Scientist: What kind of surface does this minibinder cover on its target, a DUF4259 domain-containing protein from Clostridia?

The target is: MGIWGLDIYDDDLAMDIKREFEEYLEQGMDENEALEEVIFNNDSLLEEVEECGTFILVLGVLLKENQITNSKIDKLLRELKNNKEYWNYVRDNSNDLYESRMDLLKELI

The starting binder is: MPETVDEAIRAARELLERWRAGGPNGLTEADQKFLMRLQPAARRALVRMGDSPEAREREAELKELFNELNRPQRVILRARERQ

Computed backbone of the complex, before any changes:
């Protein structure tokens, strides 16, 4: 049994973002439209050191799960790679989470 | 459903006032469903408004309102899923 146990979806925010995305799909949006709505409605998270990484990572996971690309999200992922403030925050809270989130980012890029 | 950006802003402000006044009991399930439809409708109205300083000002206000409203919306959605 794999403990990807620091799974992005173990984070409440990540699940909330996924739920919002799925709701827009049910309204009839395609995946890129839905992701753009999610970004528009939640872009203040990008300014928050505690939440920005989770938000960006779940957007990247949604791209992979739906087998699509999005240049805006690709840019956010590359910027997250170099976001020292976020990575210092995560590492200070949990070395295991830091390793898991860094490994996830490497898979998404 | 609002047809103009200014109507959408007014609708969003009313929802936010009700949330602030009543917390979890200030917004209903119907309000939450309305918000989920309002958000794309507001963006469509913004596109119809065109590119102008006025449109950019309204875009900024919509983003602020919807970002504020999405926090309480997430609380409602979590509570519903535990049922």

Colleague: A largely helical, acidic face. Binder helix 2 lies across target Y24 and E37, while helix 3 runs past target F40 and N41 toward D16. Every structure and binding effect we discuss is computed rather than measured.

Scientist: In helix 3, binder K63 rests on target F40 and salt-bridges D43, while binder R71 pairs with target E48 and E51. Rate K to Y at position 63 with R to E at 71: helps, hurts, or neutral?

Colleague: Hurts badly, in the prediction. No reliable pose emerges, probably because both positive charges are gone and a new acid faces the target's acids.

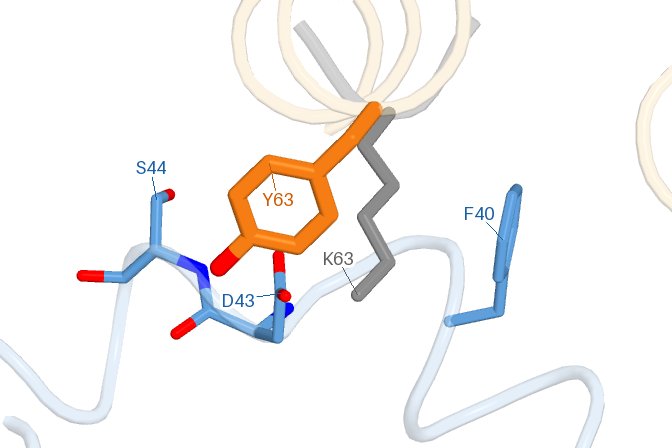
K to Y at 63, overlaid on the earlier pose, with the old side chain gray, the new orange, and target F40, D43 and S44 blue. Only one of the repeated predictions is pictured each time, with dashes for its possible hydrogen bonds; the text counts only contacts that most of the models share.

Scientist: Binder P40, in helix 2, nestles against target Y24, M29 and E37; binder E81, in helix 3, pairs with target R19. Is the binder improved by P to R at 40 with E to K at 81?

Colleague: It appears not; predicted binding worsens sharply, with no dependable placement. Arginine may crowd proline's niche, and lysine may repel target R19.

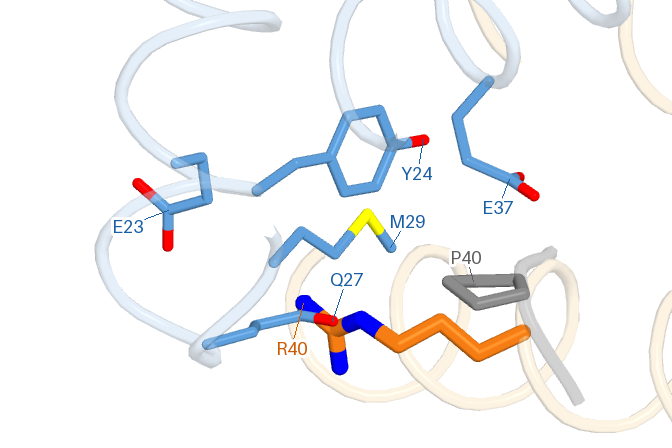
P to R at 40, overlaid on the earlier pose, near target Y24, M29 and E37.

Scientist: In helix 2, binder Q39 hydrogen-bonds to target Y24 and N41, and binder R43 lies on target F40 and salt-bridges E37. Can you tell me whether Q to L at 39 with R to S at 43 improves affinity?

Colleague: No, predicted affinity drops steeply, and the pose is uncertain. Leucine cannot make those hydrogen bonds, and serine probably lacks the reach and charge to replace arginine.

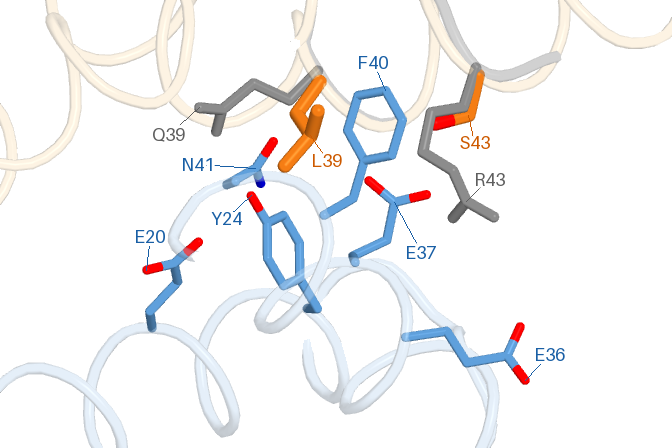
Q to L at 39 and R to S at 43, overlaid on the earlier pose, near target Y24, E37, F40 and N41.

Scientist: Late in helix 3, binder R78 pairs with target D16, and binder E81 with target R19. How do you rate R to V at 78 with E to R at 81?

Colleague: It hurts predicted binding, and the binder shifts. Its V78 grazes target E50, its R81 finds no steady partner, and its L62 and F66 leave target F40. New contacts, including a salt bridge from binder K33 to target E23, apparently cannot compensate.

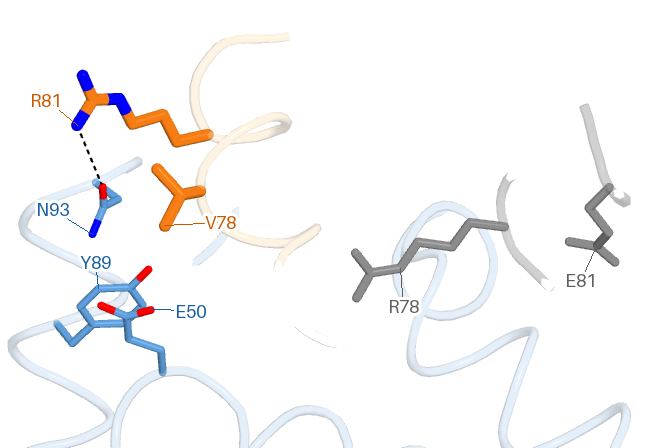
R to V at 78 and E to R at 81, with the old binder overlaid on the new pose, near target E50, Y89 and N93.

Scientist: Binder M36, in helix 2, lies against target E20, E23 and Y24. Does M to F at 36 improve the binder, together with K to A at 63, which removes the bridge to target D43?

Colleague: It appears not; modelled binding is much worse, with no trustworthy pose. A rigid ring may fit less well than flexible methionine, though the lost charge could matter as much.

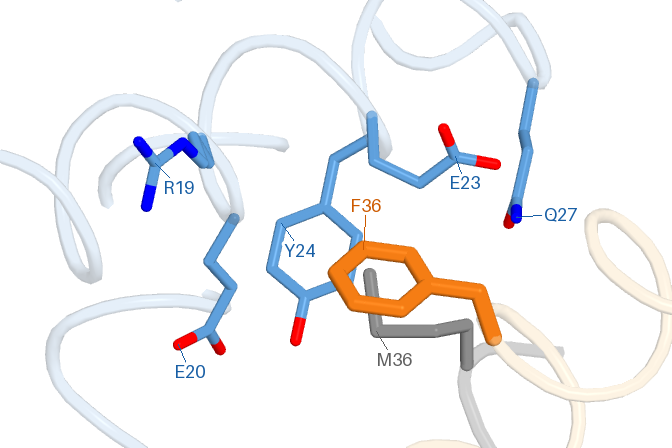
M to F at 36, near target E20, E23 and Y24.

Scientist: Binder R37, in helix 2, only brushes target Q27, and binder E59, in helix 3, leans on target F40. Does affinity rise with R to K at 37 and E to K at 59?

Colleague: No, predicted affinity drops. Binder K37 still brushes target Q27, but binder K59 hardly reaches target F40, and binder L62 and F66 lose that ring. Looser packing around it is the likely cost.

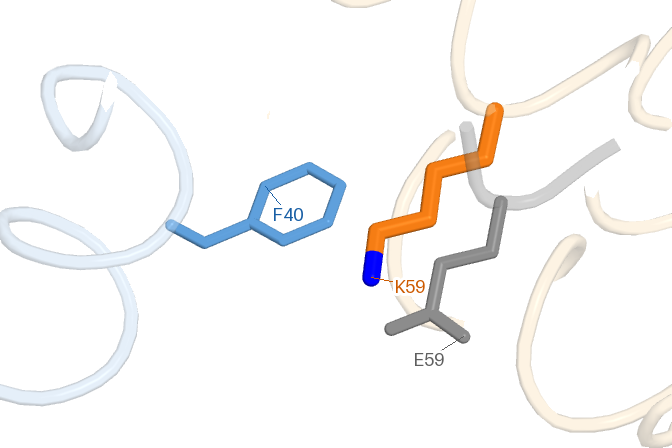
E to K at 59, beside target F40.

Scientist: Binder N70, in helix 3, hydrogen-bonds to target E20 and N42, while binder R43 bridges to target E37. Rate R to N at 43 with N to D at 70.

Colleague: It hurts greatly in the prediction, leaving the pose unresolved. Removing a positive charge and adding a negative one probably suits this acidic face poorly.

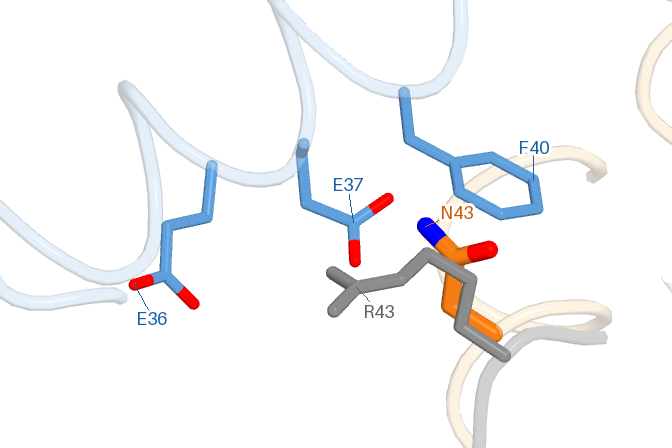
R to N at 43, overlaid on the earlier pose, near target E36, E37 and F40.

Scientist: Binder M36 and N70 both touch target E20. Is the binder improved by M to W at 36 with N to Y at 70?

Colleague: It appears not; computed binding worsens greatly, and no clear arrangement emerges. One or both rings may be too bulky for these sites.

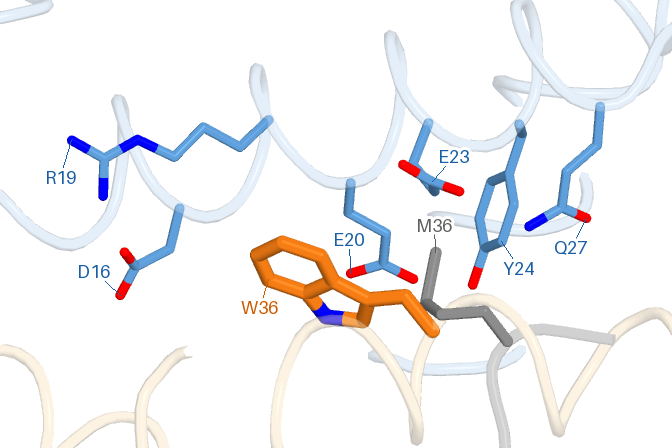
M to W at 36, near target E20, E23, Y24 and Q27.

Scientist: Binder N67, in helix 3, hydrogen-bonds to the target backbone at F40, N42, D43 and S44. Would N to D at 67 improve affinity, alongside R to I at 43, the partner of target E37?

Colleague: No, expected affinity falls a long way, without a credible pose. Aspartate lacks asparagine's hydrogen-bond donor and may repel target D43, while isoleucine cannot form a salt bridge.

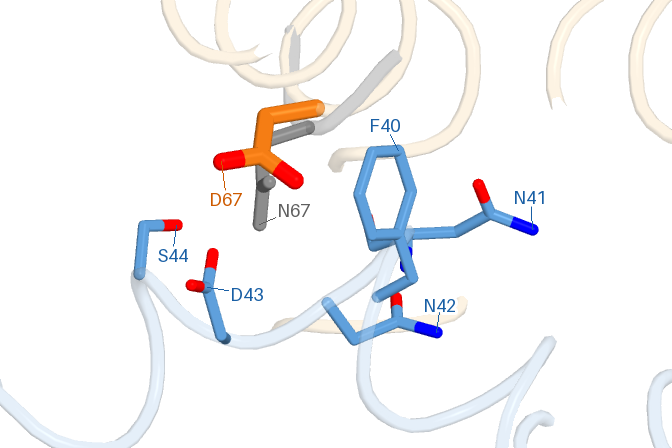
N to D at 67, overlaid on the earlier pose, near target F40 through S44.

Scientist: In helix 3, binder L62 touches target F40, and binder R74 lies along target L13 and D16 and hydrogen-bonds to N42. Does L to F at 62 with R to E at 74 help, hurt, or do neither?

Colleague: It hurts predicted binding severely, and the new contacts are unclear. I suspect repulsion from target D16, but crowding by the added ring is also possible.

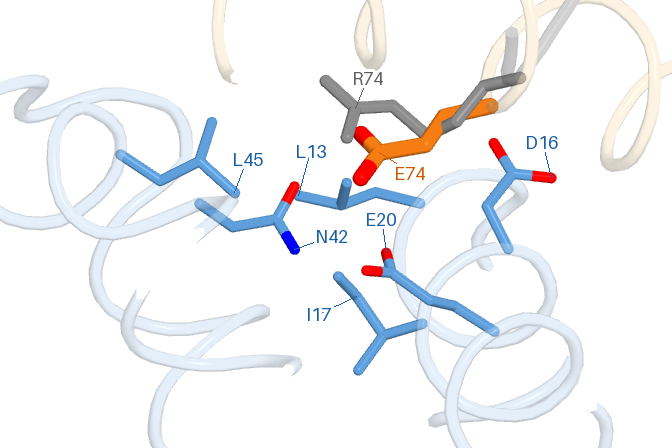
R to E at 74, overlaid on the earlier pose, near target L13, D16 and N42.

Scientist: Is the binder improved by L to Y at 62, against target F40, with N to L at 67, which bonds to the target backbone?

Colleague: It appears not; this variant is predicted to be far worse and cannot be placed reliably. Leucine's side chain makes no hydrogen bonds. Both replacements at 67 suggest that the amide matters, though neither comes alone.

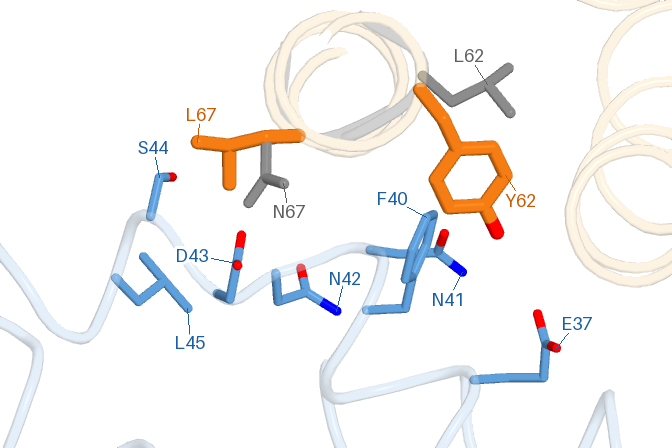
N to L at 67 and L to Y at 62, overlaid on the earlier pose, near target F40, N42 and S44.

Scientist: Binder M36 and P40 both rest on target Y24. Can you tell me whether M to R at 36 with P to R at 40 improves affinity?

Colleague: No, computed affinity plunges, with no convincing pose. Even on an acidic target, the patch around its Y24 and M29 seems to favor close nonpolar packing over added charge.

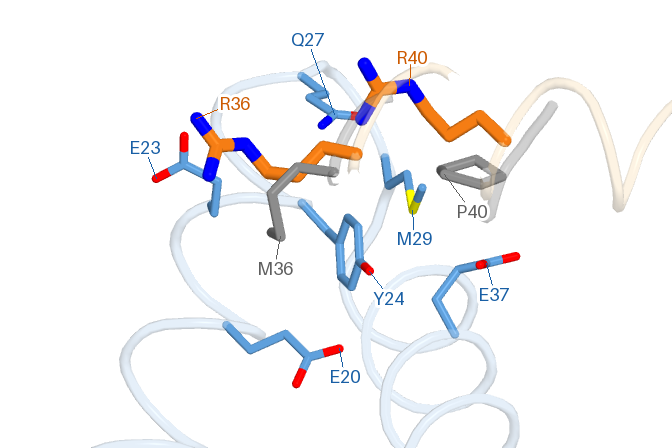
P to R at 40 and M to R at 36, overlaid on the earlier pose, near target E23, Y24 and M29.

Scientist: Binder R37 just grazes target Q27, and binder R56, in helix 3, has no steady target partner. Rate R to E at both 37 and 56.

Colleague: It hurts heavily in the prediction. Contacts at those positions are unchanged, although binder F66 leaves target F40 and binder N70 gains a bond to the backbone of target N41. That hardly explains so large a loss; longer-range repulsion from the acidic target may.

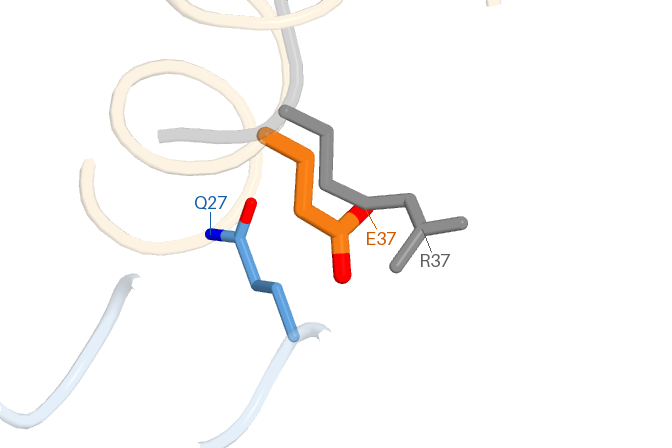
R to E at 37, beside target Q27.

Scientist: The start is still the running best. Its R58, in helix 3, makes no lasting target contact, and its N70 bonds to target E20 and N42. Is it improved by R to A at 58 with N to S at 70?

Colleague: It appears so; predicted binding improves, and both replacements enter the running best. Binder A58 stays off the target, and binder S70 only skims target N41 and N42. The contacts don't explain the gain, though alanine may favor the helix or serine ease crowding.

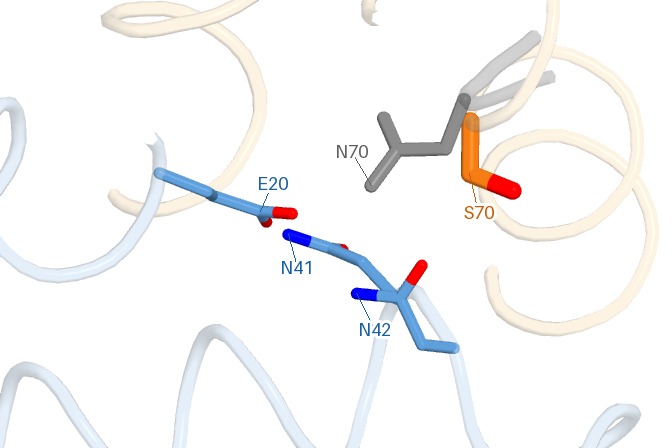
N to S at 70, near target E20, N41 and N42.

Scientist: Binder P40 sits against target Y24, M29 and E37, and binder R74 against target L13 and D16. Does P to H at 40 with R to Y at 74 raise affinity?

Colleague: No, predicted affinity falls far below the running best, and the pose is in doubt. Histidine may overfill proline's site, and tyrosine gives up a charge that probably suits target D16.

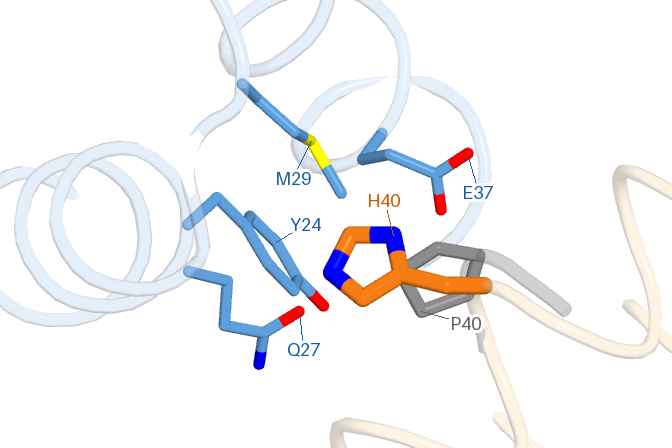
P to H at 40, overlaid on the earlier pose, near target Y24, M29 and E37.

Scientist: Binder Q39 bonds to target Y24 and N41, and binder F66, in helix 3, covers target F40 and N41. Rate Q to M at 39 with F to M at 66.

Colleague: It helps greatly in the prediction and becomes the running best. Both methionines touch target N41, and binder M66 also covers target F40. Binder R43, L46 and Q73 gain contact with target E36, F40 and E20, respectively, while binder M36 and E59 lose some packing. Flexible nonpolar chains may settle better here, but neither replacement can take sole credit.

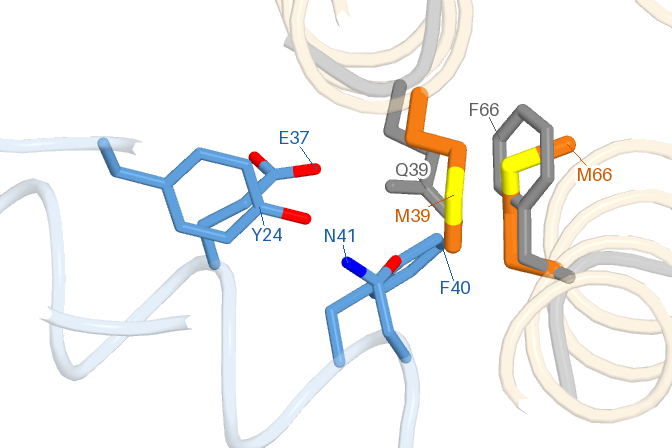
Q to M at 39 and F to M at 66, near target Y24, F40 and N41.

Scientist: Binder M66 now covers target F40 and N41, while binder P24 sits in a loop with no steady target contact. Is the binder improved by P to I at 24 with M to F at 66?

Colleague: It appears not; modelled binding worsens greatly. Binder F66 touches only target F40, and binder L46 leaves that ring. Binder I24 gains no contact, but losing proline might loosen the loop.

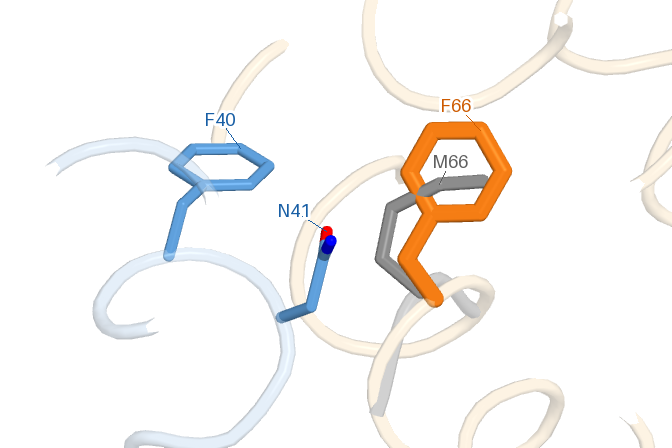
M to F at 66, beside target F40 and N41.

Scientist: Binder E64, in helix 3, also lacks a steady target partner. Does affinity improve with E to A at 64 plus M to F at 66, over target F40 and N41?

Colleague: No, predicted affinity drops sharply. Binder A64 stays clear, and binder F66 touches only target N41. Binder R43, L46 and Q73 lose their recent gains, while binder M36 and E59 recover their packing. That rearrangement may be costly, or the glutamate may support the binder's own fold.

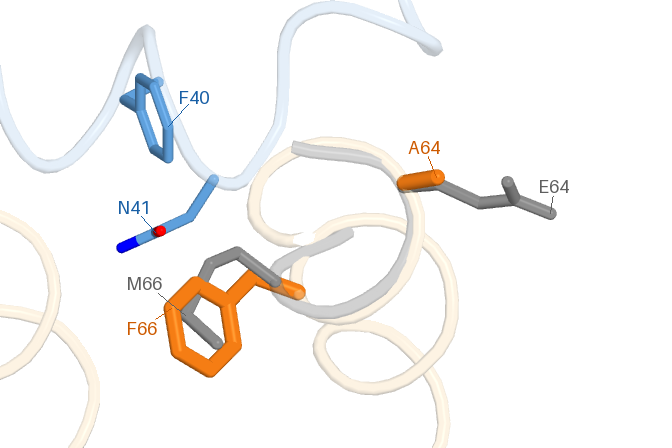
M to F at 66 and E to A at 64, with target F40 and N41.

Scientist: Binder P72 lies within helix 3, without a stable target contact, and binder M66 still covers target F40 and N41. Rate P to A at 72 with M to F at 66.

Colleague: It helps predicted binding, and both replacements carry forward. Binder A72 makes no steady contact, and binder F66 touches target N41. The contacts change much as in the previous variant, so they explain little. Since phenylalanine at 66 appears in both losses and a gain, its companion replacement probably matters. Proline disrupts helical hydrogen bonding, so alanine may steady the helix carrying much of the interface.

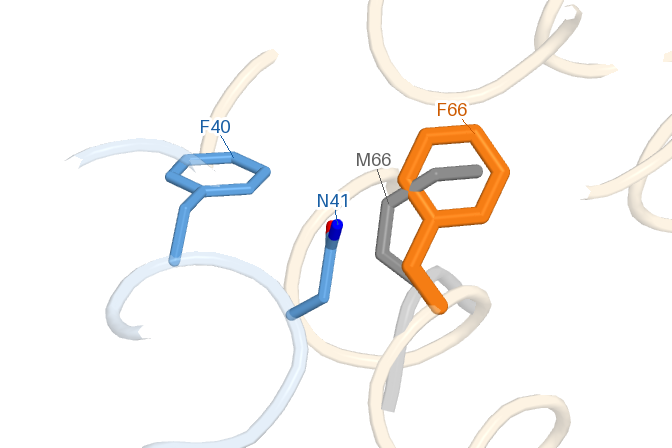
M to F at 66, near target F40 and N41.

Scientist: Which design is best overall?

Colleague: That last variant, predicted to bind far better than the start, with a confidently modelled interface. It keeps Q to M at 39, R to A at 58, N to S at 70 and P to A at 72, with phenylalanine restored at 66.

Its sequence is: MPETVDEAIRAARELLERWRAGGPNGLTEADQKFLMRLMPAARRALVRMGDSPEAREAEAELKELFNELSRAQRVILRARERQ

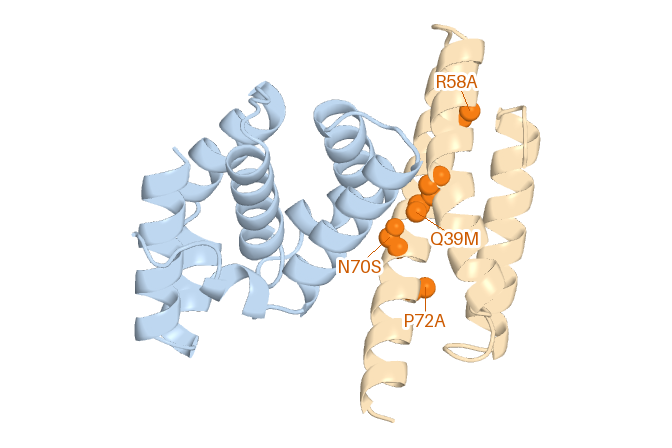
The final complex, with the target pale blue, the binder pale orange, and side chains that differ from the start as orange spheres.

Scientist: So what does this target want from a binder?

Colleague: The replacements come in pairs, so individual preferences are inferences. On binder helix 2, the predictions favor flexible M36 and compact P40 against target Y24, methionine at 39 against target N41, and arginine at 43 bridging to target E37.

On helix 3, they favor binder E59, L62 and K63 around target F40, with phenylalanine or methionine at 66, depending on the other replacements. They also favor an amide at 67 and a small serine at 70 for bonding to the target backbone, arginines at 74 and 78 near target D16, and helix-friendly alanines at 58 and 72.

They disfavor bulky replacements at 36 and 40, lost salt bridges, added acids, and looser packing around target F40.